# Shaping a nanobody against a Streptomyces phosphatase

The site on this Streptomyces phosphatase is a helical surface where charged side chains lie among small nonpolar ones. A binder has to cover the nonpolar patches while compensating any charges it shields from water.

Target sequence: MTHLPATPRGRRPHRPGPAEGLRAHSAALRSHAERLRSVAADLERRGPDTDPLRVEVSALADRCAVAAGGLTLAAVQLDGRRRPRRGSDDRT

Starting nanobody: QVQLQESGGGLVQAGGSLRLSCVASGRTSGLLAMVWFRQAPGKERKFVAAITLSTTIYAESVKGRFTISRDNAKNTVHLQMNSLKPEDTAVYYCHSRDWVTGIHYWGKGTQVTVSS

Predicted complex (target, then binder):
């Protein structure tokens, strides 16, 4: 019977973890939110006929910012999955 | 899924004030922007003011007189209307769009009448 052992992956140990990936996506979404807010500011200068469109663009920026916040929280939760410290201060 | 209910309309003399409220109920988590529109008799519905998570937007005709605010704990948006003019007479509607579903929601409207 012949089998091959799994080739070790990560001979280079530098590989982003899942929390790092989530932070990268969060940063990209925050950048999009800022660009959308810049568009809304430009629309203000074009006059009052753009007021409803400015609302929609601002709401889209908000969607991006909310999603970015969710990804940041998920990354924090992944980083926080450590064993509790043993023997410290469970009693006061 | 979402219901919007306006209140606070009425009859007021020119120069007076009214405070409108819009209460959102149901699955409100997708409602990021809340918008006030108004419609005078025989005219098209016009934008008045909006509040998003990050900013407020006012029609030029109401800047400096109207203030929009949000109470997220009560899912309520307010429109404080000061220095009212007869030209502000209209039915005022609350509107929101669910960003997840794309569905538009409208309240039934509240009448504001400003007498000279």

All structures and outcomes here come from computation, not measurement. Numbering is sequential along each chain, not by an antibody scheme, and residues belong to the nanobody unless marked as the target's.

At the start, L53 and S54 in CDR2 hydrogen-bond to target D62, while F47, A50 and I57 cover target V55. L32 and W99 lie against target R63, and R97 forms a salt bridge with target E56.

## S54N

Problem: What does asparagine do at position 54?

Solution: S54N is predicted to impair binding. Serine hydrogen-bonds to target D62. The longer amide may fit less well, but the candidate cannot be placed reliably.

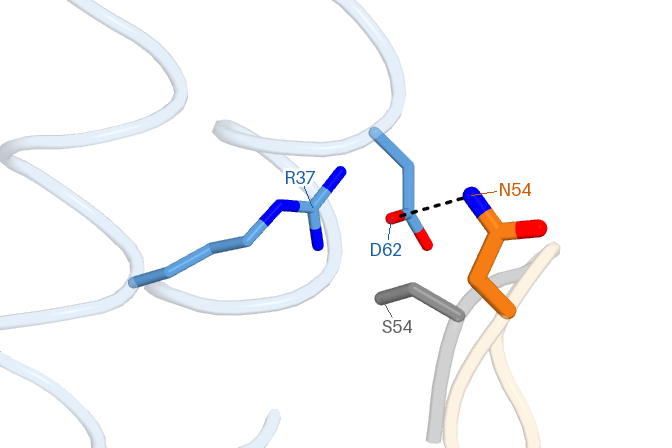
S54N near target R37 and D62, with the old side chain gray, the new one orange and target residues blue. Each close-up shows one of several predicted models, with close polar atoms joined by dashes; the description keeps to bonds found in a majority of the models.

## L53D

Problem: How does an acid fare in CDR2?

Solution: L53D ranks worse. Leucine rests on target D62, which aspartate would plausibly repel, though the new pose is uncertain.

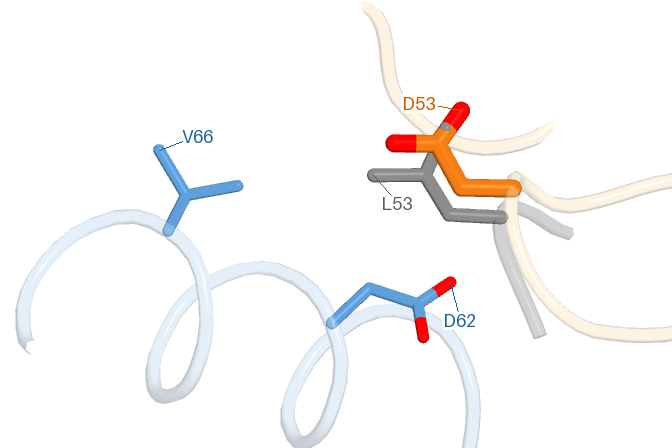
L53D near target D62 and V66.

## S54R, T55V, I57M and W99Y

Problem: What if CDR2 and CDR3 change together?

Solution: S54R, T55V, I57M and W99Y are predicted to destabilize the complex greatly. They replace side chains that bond to target D62 and cover target V55 and R63. No dependable pose emerges, and the blame cannot be divided.

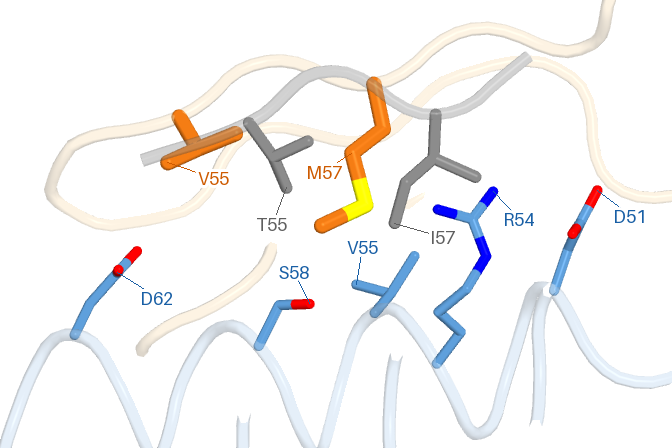
I57M and T55V near target D51, R54, V55, S58 and D62.

## A33T and L53W

Problem: How do larger side chains fare in CDR1 and CDR2?

Solution: A33T with L53W ranks far worse. A33 grazes target V55 and A59, and L53 meets target D62. Crowding is possible, but the new contacts are unresolved.

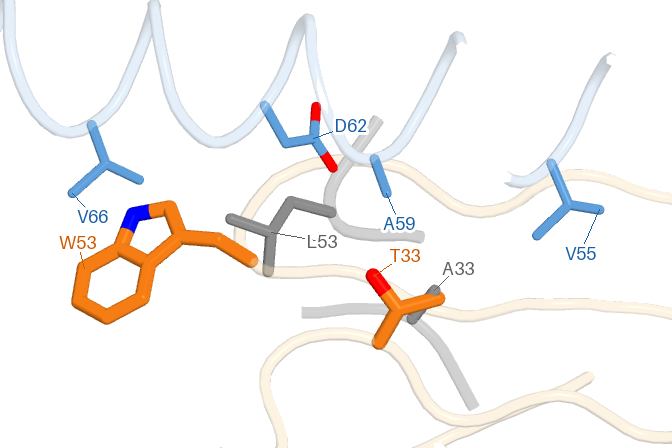
L53W and A33T near target V55, A59, D62 and V66.

## L32R, L53W, T55M and Y58R

Problem: What comes of adding both bulk and positive charge?

Solution: L32R, L53W, T55M and Y58R are predicted to impair binding. L32 lies against target R63, which might repel an arginine, but this candidate's placement is too uncertain to tell.

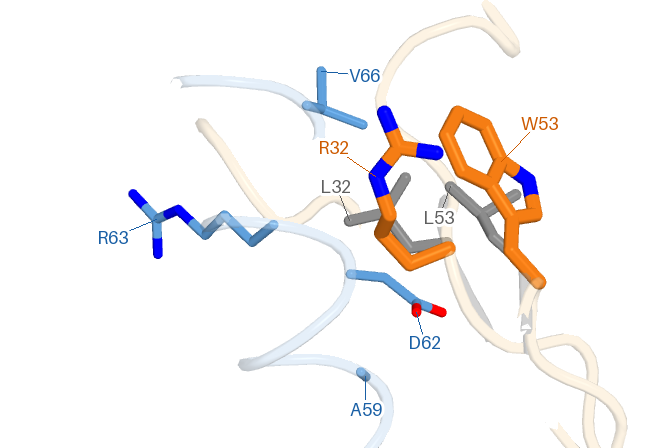
L32R and L53W near target A59, D62, R63 and V66.

## S54L

Problem: What happens when position 54 turns nonpolar?

Solution: S54L is predicted to improve binding and gives the new running best. Leucine packs against target D62 and bonds to it through the backbone. T55 gains two hydrogen bonds to that aspartate, and K63 pairs with target E44. These gains apparently outweigh losing L53's backbone bond and I57's contact with target D51.

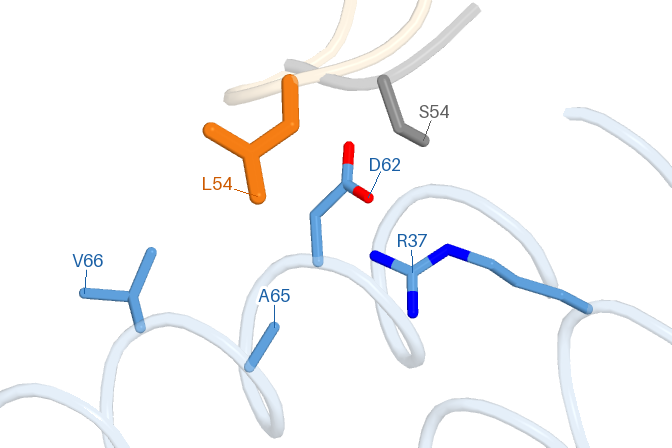
S54L near target R37, D62, A65 and V66.

## T55V

Problem: What if a methyl replaces the hydroxyl of T55?

Solution: T55V ranks far worse than the running best, with no trustworthy pose. Threonine bonds to target D62 through both backbone and side chain. Valine is similar in shape, so the missing hydroxyl is the likely cause.

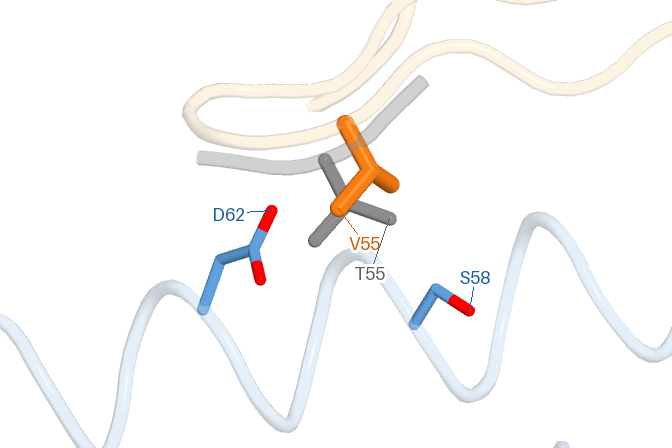
T55V near target S58 and D62.

## T52Y, T55V, I57E and R97H

Problem: How does changing four contact residues play out?

Solution: Together, T52Y, T55V, I57E and R97H are predicted to impair binding severely. They remove two hydroxyls bonded to target D62, packing against target V55, and the arginine paired with target E56. Any replacement contacts are unknown.

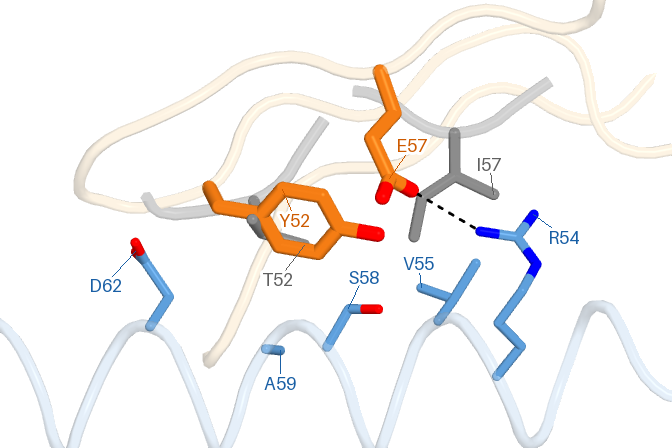
T52Y and I57E near target R54, V55, S58, A59 and D62.

## L53W and I57E

Problem: How do a large ring and an acid suit CDR2?

Solution: L53W with I57E ranks far worse and yields no clear pose. L53 covers target D62, and I57 covers target R54 and V55. Glutamate may suit the valine poorly, but its effect is not isolated.

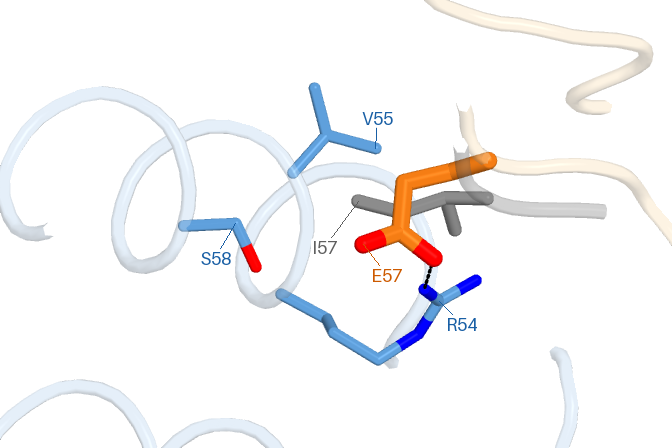
I57E near target R54, V55 and S58.

## L54G

Problem: What if position 54 has no side chain?

Solution: L54G is predicted to destabilize the complex sharply, leaving its geometry in doubt. Glycine could keep the backbone bond to target D62, so lost packing or extra loop flexibility is probably responsible.

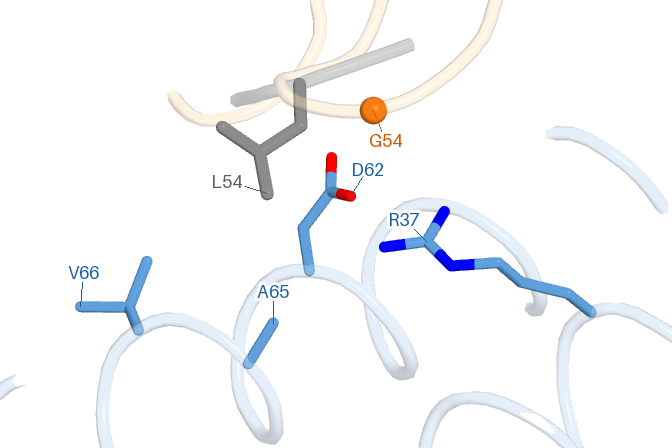
L54G near target R37, D62, A65 and V66.

## T52Y

Problem: What does tyrosine do alone at position 52?

Solution: T52Y ranks far worse. Threonine touches target A59 and bonds to target D62. The ring may not fit this version of the loop, although no reliable pose confirms that.

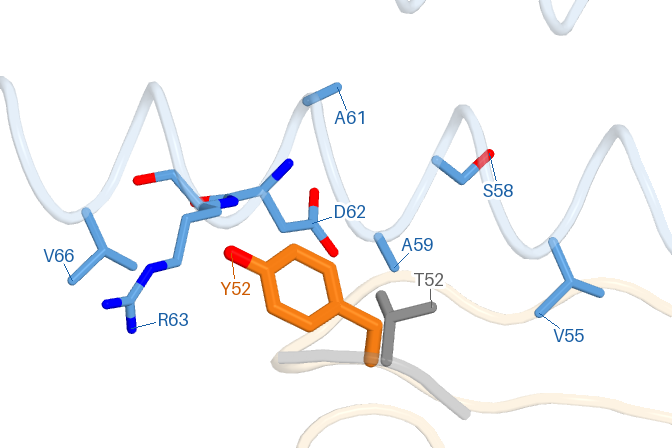
T52Y laid onto the earlier design's pose, near target V55, S58, A59 and D62.

## G30S, A33S, T56I and H104R

Problem: What comes of changing residues with little target contact?

Solution: G30S, A33S, T56I and H104R are predicted to stabilize the complex, and all are carried forward. In CDR3, R104 forms a salt bridge with target E56 that histidine lacks. S33 only brushes the target, and S30 and I56 make no lasting contact. L54 reaches target V66 and F37 meets target P52, while K63 loses target E44. The new bridge plausibly helps, but is not tested alone.

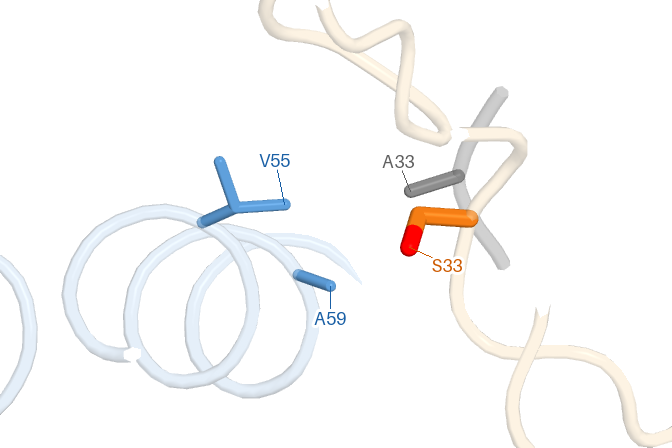
A33S near target V55 and A59.

## T52Y and L53P

Problem: What if tyrosine arrives with a neighbouring proline?

Solution: T52Y with L53P ranks better and becomes the running best. Y52 trades threonine's bond to target D62 for one to the backbone of target V55, and spreads over target S58, A59 and D62. P53 covers target D62 and V66, L54 reaches target A65, and Y58's backbone bonds to target R54. Some packing by L32, F37 and A50 is lost, and E60 nears the like charge of target E44. Since T52Y alone ranks far worse, proline may reshape the loop to admit the ring, though the intervening substitutions could also matter.

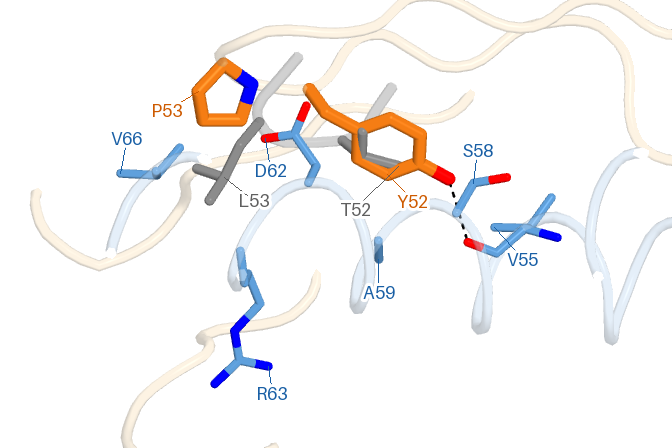
T52Y and L53P near target V55, S58, A59, D62 and V66.

## Y52T, P53L, L54S and R104H

Problem: What happens when four starting residues return?

Solution: Y52T, P53L, L54S and R104H are predicted to impair binding greatly. The restored CDR2 residues all bond to target D62, but the pose shifts and T55 and Y58 lose their bonds. Packing on target A65 and V66 disappears, as does position 104's salt bridge.

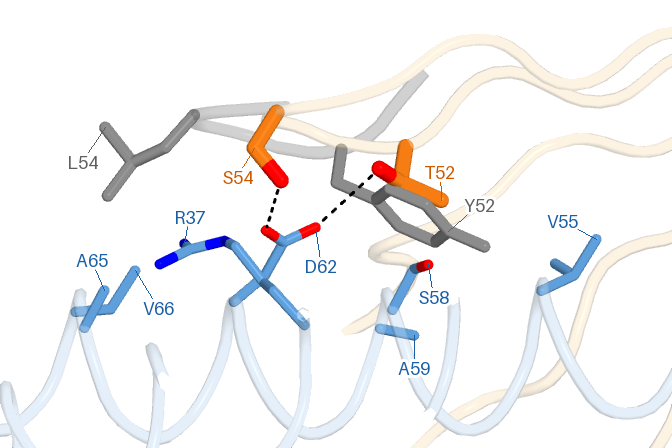
Y52T and L54S near target V55, S58, A59, D62, A65 and V66.

## S29F, Y52N, L54G and V100L

Problem: How does a slimmer CDR2 fare with more bulk elsewhere?

Solution: The candidate with S29F, Y52N, L54G and V100L ranks far worse. N52 and G54 keep their hydrogen bonds but give up packing on target S58, D62, A65 and V66. Positions 29 and 100 still make no steady contact. This suggests that the bonds need packing around them.

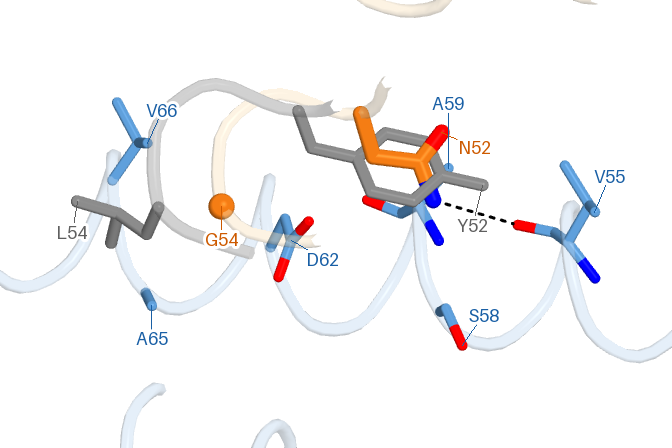
Y52N and L54G near target V55, S58, A59, D62, A65 and V66.

## V35P and R104W

Problem: What do proline in CDR1 and tryptophan in CDR3 do?

Solution: V35P with R104W is predicted to destabilize the complex. Tryptophan merely grazes target E56, where arginine forms a salt bridge, and proline loses a faint contact with target V55. Either could contribute.

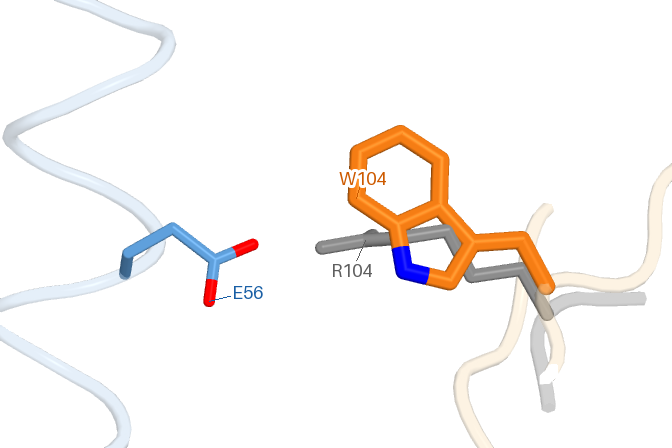
R104W near target E56.

## P53R and R104L

Problem: What if CDR2 gains an arginine and CDR3 gives one up?

Solution: P53R with R104L ranks far worse. It removes both the proline lying on target D62 and V66 and a salt bridge to target E56, and no credible pose remains.

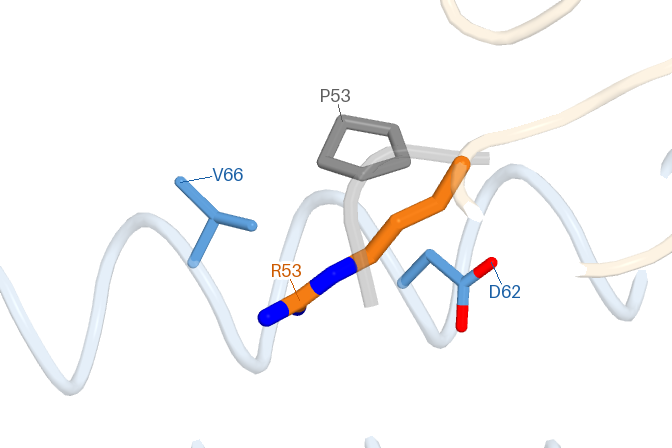
P53R near target D62 and V66.

## The final design and what the target wants

The overall best carries G30S, A33S, T52Y, L53P, S54L, T56I and H104R and ranks far better than the start. Its interface is confidently predicted, and in this final model K63 again pairs with target E44.

Final sequence: QVQLQESGGGLVQAGGSLRLSCVASGRTSSLLSMVWFRQAPGKERKFVAAIYPLTIIYAESVKGRFTISRDNAKNTVHLQMNSLKPEDTAVYYCHSRDWVTGIRYWGKGTQVTVSS

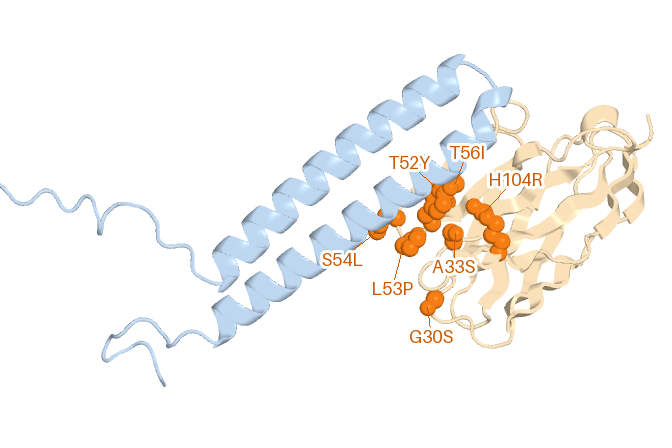
The final complex, with the target pale blue, the binder pale orange and side chains that differ from the start as orange spheres.

The predictions favor a CDR2 that surrounds target D62 with both packing and hydrogen bonds. That means tyrosine at 52 together with proline at 53, nonpolar leucine at 54 reaching target A65 and V66, and a hydroxyl at 55. The favored design also keeps hydrophobic F47 and I57 over target V55, aromatic W99 against target R63, and positive R97 and R104 beside target E56.

The predictions disfavor aspartate at 53, glycine or asparagine at 54, valine at 55, and tyrosine at 52 introduced alone. Tryptophan at 53, glutamate at 57 and loss of R104 also look unfavorable, though they appear only alongside other substitutions.